Substitutions in a minibinder against bacterioferritin

The target is bacterial bacterioferritin: MKITKKKLIEELNKDLEWEYAAAVQYVQHAAAISGPQYDSIQKELIIHSQEEMQHAVMLSEQIDFLGGVPTIDVEKRAISSTPREMLKQDLWGEDNAITRYKERIAQAEALQEYGLRRILEDILIQEEEHKRDIANALDSK

The starting binder is: RFKSADKVFKRILKRLIEEGKDSKDLELAMILYLAEQDGKGKSEEEQLKIGKEAVKKLKEEAKKELQ

Predicted starting complex, target first:
């Protein structure tokens, strides 16, 4: 957990790239997923996309406040052809996000960036909700 | 609306224009976000119209600012 402010900004920009990727991926999956058993999760995927874009705005504000330049790059996404594989890919993305944000929260605290830490904690809560939604859809449908 | 959403989205749009890139999927994600933010309580069709107009306006502003 020995991190500089410069390195924290770099890590936040990587998080931002993942948020843009997540927002795009959820829209793509919501458009592609089909079958009456997926109607409920399809609507949730749109909401997830909107929330990931909200995360991107929040991260961009924090990066700018810290003196960095928010990225416009988008992380690579896997391509999935079935509803079940789409949801598995989404679940992996949420697990990745939860792992990253737990580490980022610790880094923000180490640098006494308490405002950033609060923002990251709010994001983490939503990523955990996303994970629960997707896991439930995989278990029951 | 989150107070910096227009600033953030316009920054993205400016860079896409400067680099000659077209990211339809990223723009759609922006549209859906602004549709929900600006169109709460309206039909899905009206929300989508609101989001599309909002992003179109930001793109026009981005082009003007680059001149």
């Amino acid at each position: 957990m020995k991190i500089t402010k410069k390195k924290l900004i770099e890590e936040l920009n990587k998080d931002l790239e993942w948020e843009y990727a997540a927002a795009v991926q959820y829209v793509q999956h919501a458009a592609a997923i089909s079958g009456p058993q997926y109607d409920s999760i399809q609507k949730e995927l749109i909401i997830h996309s909107q929330e990931e874009m909200q995360h991107a705005v929040m991260l961009s504000e924090q990066i700018d406040f810290l003196g960095g330049v928010p990225t416009i790059d988008v992380e690579k996404r896997a391509i999935s052809s079935t509803p079940r594989e789409m949801l598995k890919q989404d679940l992996w993305g949420e697990d990745n996000a939860i792992t990253r944000y737990k580490e980022r929260i610790a880094q923000a605290e180490a640098l006494q960036e308490y405002g950033l830490r609060r923002i990251l904690e709010d994001i983490l809560i939503q990523e955990e909700e996303h994970k629960r939604d997707i896991a439930n859809a995989l278990d029951s449908k | 609306r989150f107070k910096s959403a227009d600033k953030v989205f316009k920054r993205i749009l400016k860079r896409l224009i400067e680099e000659g890139k077209d990211s339809k999927d990223l723009e759609l994600a922006m549209i859906l976000y602004l549709a929900e933010q600006d169109g709460k309580g309206k039909s899905e069709e009206e929300q989508l119209k609101i989001g599309k107009e909002a992003v179109k306006k930001l793109k026009e502003e981005a082009k003007k600012e680059l001149q």

No experiment backs the structures or outcomes here; all are computed predictions.

Trial 1 makes Ser4Arg, Leu26Val and Ala29Lys in the starting binder, the initial baseline. The variant is far less likely to bind, by the model, and has no reliable pose. In the baseline, Ser4 hydrogen bonds to target Glu61, Leu26 rests on target Tyr20 and Val24, and Ala29 meets target Ala23. A shorter side chain at 26 and a long, charged one at 29 plausibly suit this nonpolar patch poorly.

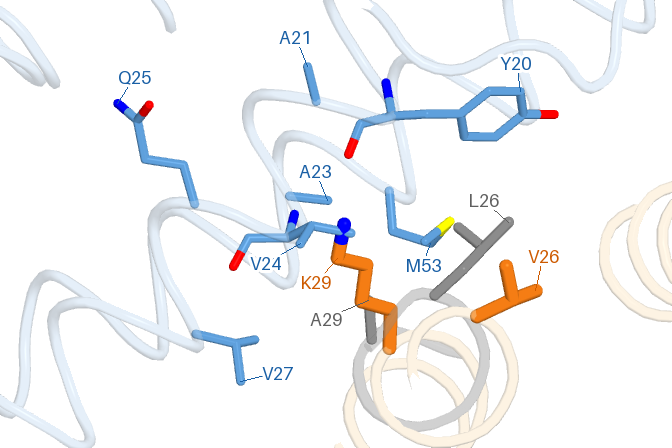
Ala29Lys and Leu26Val are laid onto the earlier pose near target Tyr20, Ala23 and Val24, with old side chains gray, new ones orange and target residues blue. These views use one predicted model apiece and draw its polar contacts as dashes; a bond that most other predictions lack is treated as absent in the text.

Trial 2 combines Arg15Phe, Glu19Leu and Asp25Ser. The modelled interface deteriorates sharply. Phe15 keeps the contact with target Ile72, while Leu19 makes no lasting contact. Ser25 still hydrogen bonds to target Gln28 but gives up Val24. Binder Leu26 and Leu32 also lose target Tyr20 and Val27, respectively, suggesting that the second helix sits less snugly.

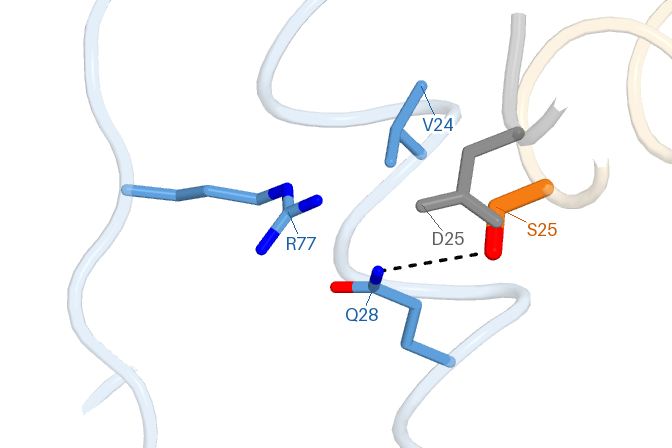
Asp25Ser is shown with target Val24, Gln28 and Arg77.

Trial 3 tests Ala5Thr, Ile12Thr and Glu19Leu. Predicted binding is essentially unchanged. Thr5 only grazes target Val57, and position 19 stays marginal. Thr12 keeps target Ile72 and trades packing against Tyr20 for a hydrogen bond to it, which may offset the smaller nonpolar surface. The baseline stays.

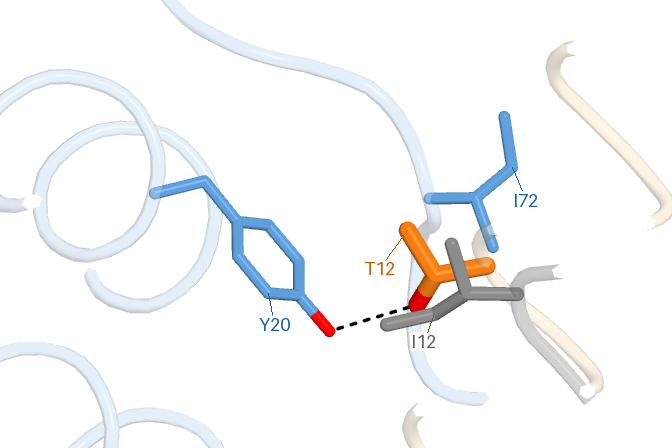
Ile12Thr is shown with target Tyr20 and Ile72.

Trial 4 introduces Ser4Asp, Glu19Ile and Leu26Gln. The result is expected to be a much weaker binder, and the model cannot place it with confidence. Aspartate would put a negative charge beside target Glu61, and glutamine a polar amide against target Tyr20 and Val24. Either could be costly, whereas position 19 had little contact to lose.

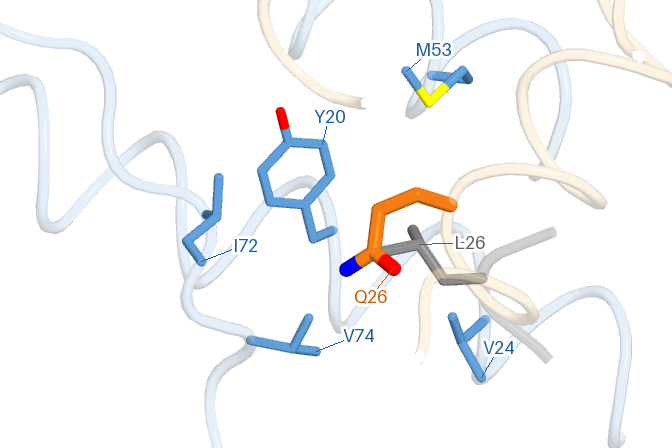
Leu26Gln is shown with target Tyr20, Val24 and Met53.

Trial 5 makes Ser4Pro, Ala5Ser, Lys21Arg and Leu32Ile. The modelled interface improves, and this becomes the baseline. Ile32 retains target Val27 and the backbone hydrogen bond to Gln50, and now also packs against Gln50. Pro4 lies against target Glu61 without serine's hydrogen bond, Ser5 brushes Val57, and Arg21 just reaches Ile72 and Asp73. Binder Val8 gains target Val57, while Phe2 loses Gln54. Proline often suits the start of a helix, but no substitution can be credited alone.

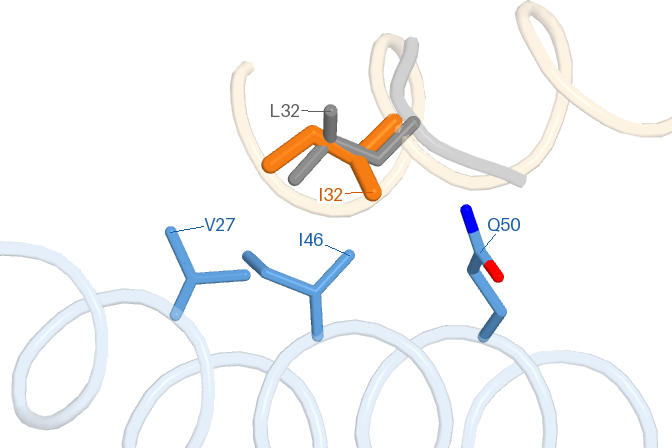
Leu32Ile is shown with target Val27, Ile46 and Gln50.

Trial 6 tries Phe9Leu, Asp25Ser and Leu26Trp, which together are expected to hurt badly. Leu9 hardly reaches the target, where phenylalanine covered Met53 and Val57. In this baseline Asp25 forms a salt bridge with target Arg77, which neutral serine cannot keep. Trp26 spreads over target Tyr20, Val24 and Val74, but binder Ala29 loses Ala23, so the larger ring may prop the helix away.

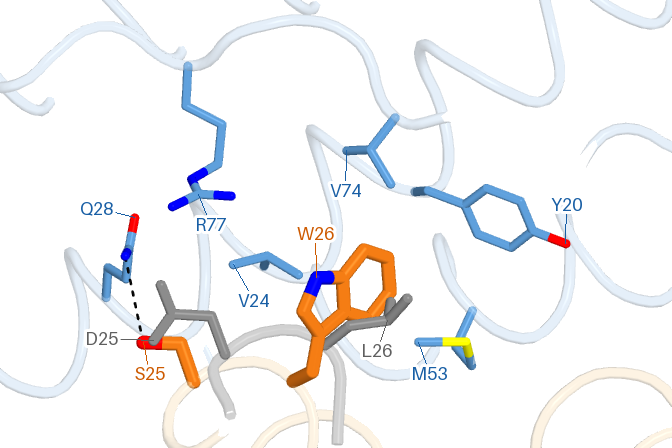
Leu26Trp and Asp25Ser are shown with target Tyr20, Val24, Val74 and Arg77.

Trial 7 combines Arg11Lys, Asp25Ser, Ala29Leu and Glu36Arg. By the model, binding becomes much less likely. Lys11 exchanges target Pro70 for a salt bridge with Asp64, Arg36 adds Ile47, and Leu29 reaches Tyr20, Val24 and Met53 as well as Ala23. However, Ser25 makes no stable contact, and binder Pro4, Val8 and Ile12 lose target Glu61, Ser60 and Tyr20, respectively. Extra bulk at 29 may displace its neighbours, though the missing acid at 25 is also a candidate.

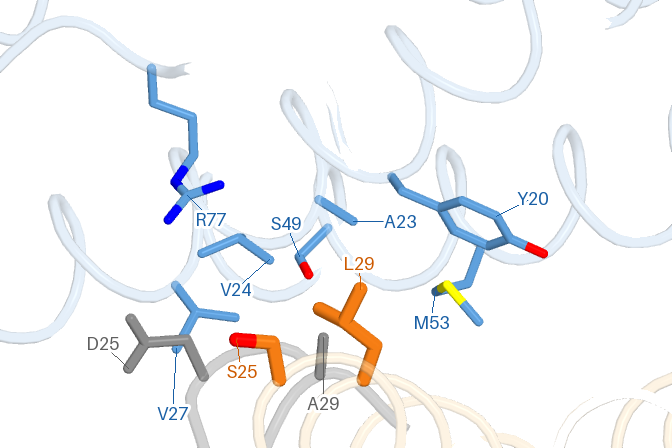
Ala29Leu and Asp25Ser are shown with target Tyr20, Ala23, Met53 and Arg77.

Trial 8 makes Pro4Thr, Arg11Asn, Ile12Leu and Arg21His. This is expected to be a far weaker binder. The short Asn11 loses target Pro70, and His21 drops a faint contact with Asp73. Thr4 and Leu12 keep their predecessors' partners, so the contacts do little to explain so large a decline.

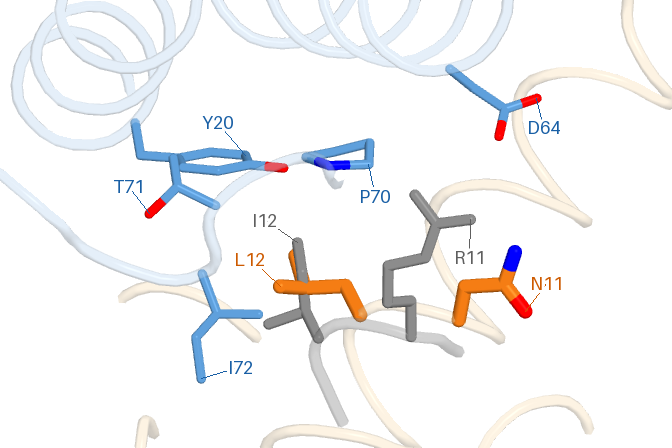
Ile12Leu and Arg11Asn are shown with target Tyr20, Pro70 and Ile72.

Trial 9 tests Arg21Lys, Asp25Glu and Tyr33Gln. The modelled interface deteriorates greatly. Tyr33 lay across target Gln50, Met53 and Gln54 and hydrogen bonded to Gln54, whereas Gln33 keeps only Met53. Glu25 loses target Gln28 and Arg77 and only skims Val24, and Lys21 falls out of contact. Removing the broad aromatic ring may loosen the whole helix.

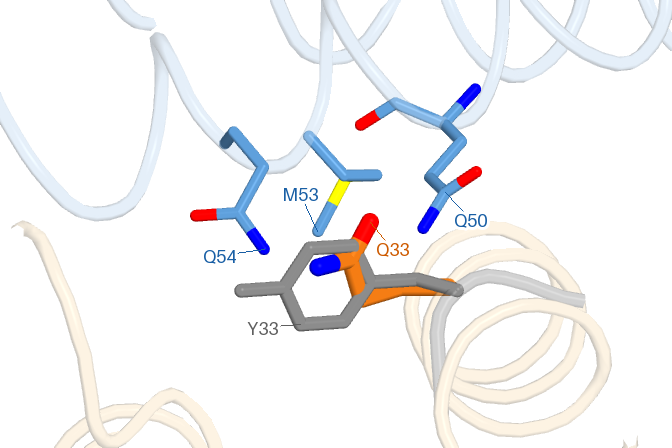
Tyr33Gln is shown with target Gln50, Met53 and Gln54.

Trial 10 introduces Asp6Glu, Ser23Gln and Asp25Glu. The set is expected to help and is carried forward as the baseline. Gln23 reaches from the binder's loop to hydrogen bond with the backbone of target Ile72, where serine made no regular contact. Glu25 keeps target Val24 and the Arg77 salt bridge, though not the bond to Gln28. Binder Leu26 and Ala29 both gain target Met53, while Glu6 stays clear of the target. Glutamate at 25 is thus tolerated here, which points toward Tyr33Gln or Arg21Lys in trial 9.

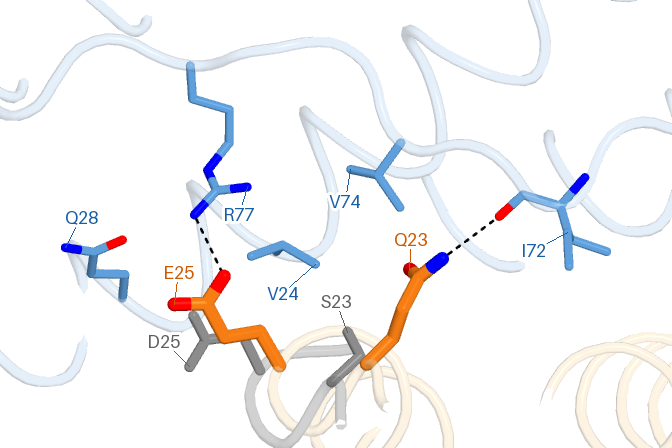
Asp25Glu and Ser23Gln are shown with target Val24, Ile72 and Arg77.

Trial 11 makes Phe2Met, Lys7Arg and Leu28Arg. The variant is expected to be a stronger binder and becomes the baseline. Arg7 forms a salt bridge with target Glu61, which lysine did not engage. Arg28 packs against target Val27 as leucine did, presumably through its nonpolar stem, and position 2 remains out of contact. The new charge pair is a plausible source of the gain, although it is not tested alone.

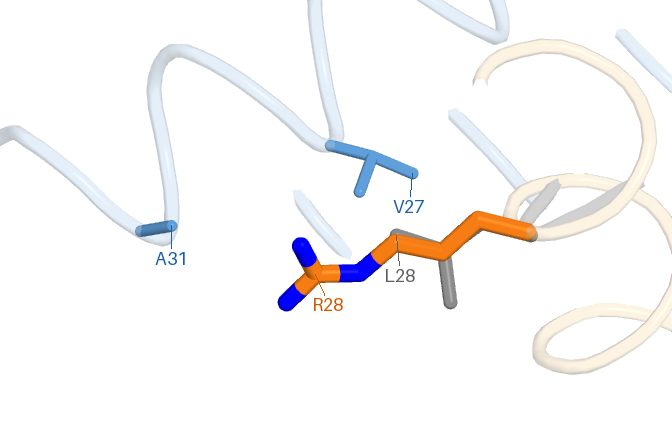
Leu28Arg is shown with target Val27 and Ala31.

Trial 12 tries Val8Pro, Arg11Lys and Leu26Lys. The design is far less likely to bind, by the model, and no dependable pose emerges. Val8 sat against target Val57 and Ser60, and proline there may distort the first helix. Lysine at 26 would bring a charge into the patch formed by target Tyr20, Val24 and Met53. Arg11 had only slight contacts to lose.

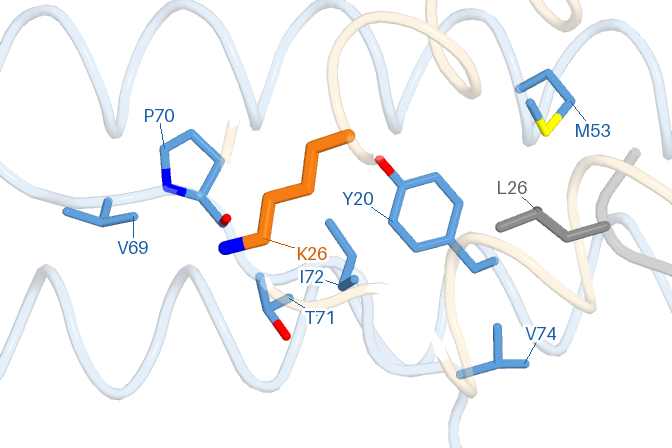
Leu26Lys is laid onto the earlier pose near target Tyr20, Met53 and Ile72.

Trial 13 combines Pro4Phe, Ile12Phe, Arg28Met and Tyr33Ser. These are expected to hurt severely. Both phenylalanines keep the existing partners without adding any, and Met28 makes only glancing contact with target Val27. Ser33 retains target Met53 but loses Gln50 and Gln54, echoing trial 9 and again suggesting that this spot needs tyrosine's breadth.

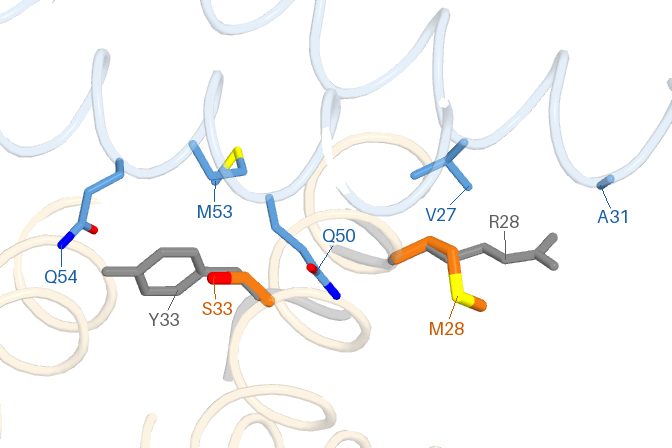
Tyr33Ser and Arg28Met are shown with target Val27, Gln50, Met53 and Gln54.

Trial 14 tests Ser5Tyr, Val8Trp and Arg15Phe. The outcome is expected to be a weaker binder. Tyr5 stays on target Val57, while Trp8 leaves it and spans Ser60, Glu61, Asp64 and Pro70. Phe15 keeps target Ile72 but cannot supply arginine's hydrogen bond to the Pro70 backbone. Binder Arg7 switches from target Glu61 to Asp64, and both Leu16 and Gln23 lose Ile72. The added aromatic surface apparently fails to repay these losses.

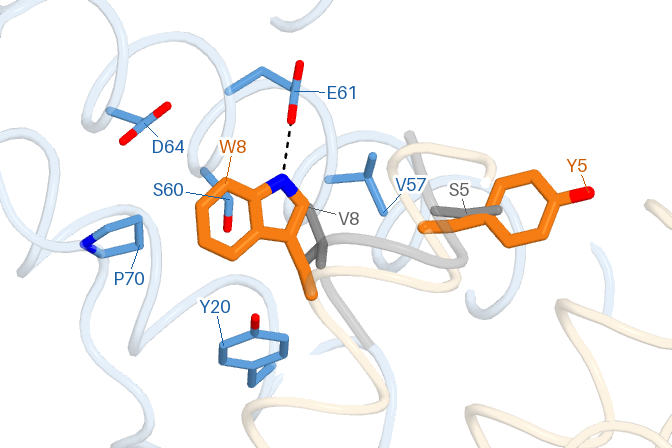
Val8Trp and Ser5Tyr are shown with target Val57, Ser60, Glu61 and Pro70.

Trial 15 makes Arg15Lys, Glu19Leu and Tyr33Arg. The modelled interface deteriorates markedly, and the pose shifts. Arg33 abandons target Gln50, Met53 and Gln54 for Val57 and a salt bridge with Glu61, while binder Pro4 and Arg7 lose Glu61 and Ser5 and Val8 gain it. Lys15 and Leu19 both rest on target Ile72, but the bond to the Pro70 backbone is gone. The new salt bridge seems a poor exchange for the tyrosine's contacts.

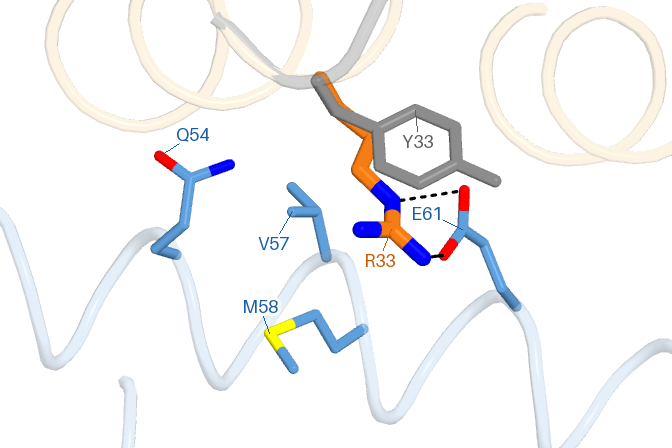
Tyr33Arg is shown with target Gln54, Val57 and Glu61, with the old binder laid onto the new pose.

Trial 16 applies Pro4Ser, Arg21Lys and Ile32Leu, restoring the starting residues at those positions. The combination is expected to hurt. Ser4 regains its hydrogen bond to target Glu61, and Lys21 keeps the salt bridge that Arg21 now makes with Asp73. Leu32 holds target Val27 and the backbone hydrogen bond but no longer packs against Ile46 or Gln50. This agrees with trial 5 and suggests that isoleucine's shape fits better, without isolating it.

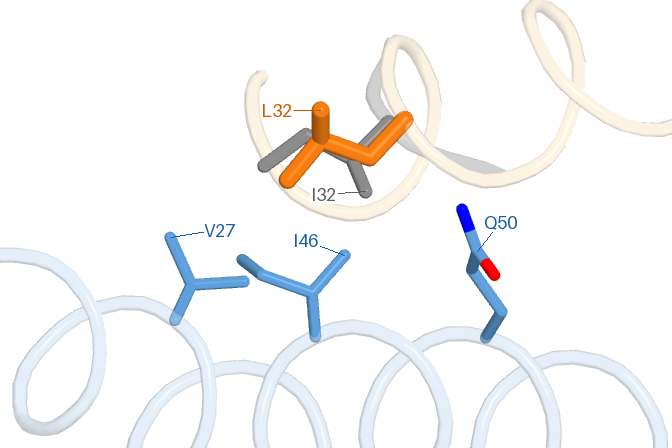
Ile32Leu is shown with target Val27, Ile46 and Gln50.

The best design is the one from trial 11, which includes the substitutions of trials 5 and 10. It has a confidently modelled interface and is expected to be a much stronger binder than the start.

Its sequence is: RMKPSERVFKRILKRLIEEGRDQKELERAMIIYLAEQDGKGKSEEEQLKIGKEAVKKLKEEAKKELQ

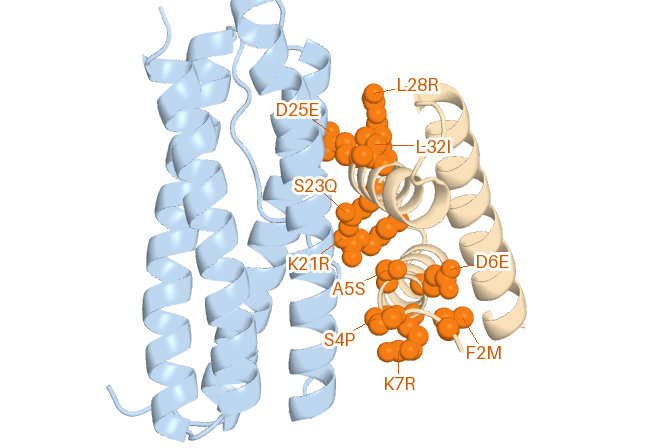
The whole final complex is shown with the target pale blue, the binder pale orange and the side chains that differ from the start as orange spheres.

The predictions favor a closely fitted nonpolar core, although every inference here comes from grouped substitutions. On the binder's second helix, that means leucine at 26 against target Tyr20, Val24 and Met53, a small alanine at 29 against Ala23, isoleucine at 32 against Val27, Ile46 and Gln50, and tyrosine at 33 across Gln50, Met53 and Gln54. On the first helix, Val8 and Phe9 cover target Val57, and Ile12 meets Tyr20 and Ile72, where threonine also appears tolerable.

Around this core, the predictions favor polar side chains with specific partners: an acid at binder position 25 for target Arg77, Arg7 for Glu61, Arg21 for Asp73, and Arg15 and Gln23 for the backbones of Pro70 and Ile72. They disfavor designs that replace Leu26 or Tyr33, enlarge Ala29, put serine at 25, or put proline or tryptophan at 8. A bulkier side chain that touches more of the target is not enough, especially when its neighbours lose their contacts.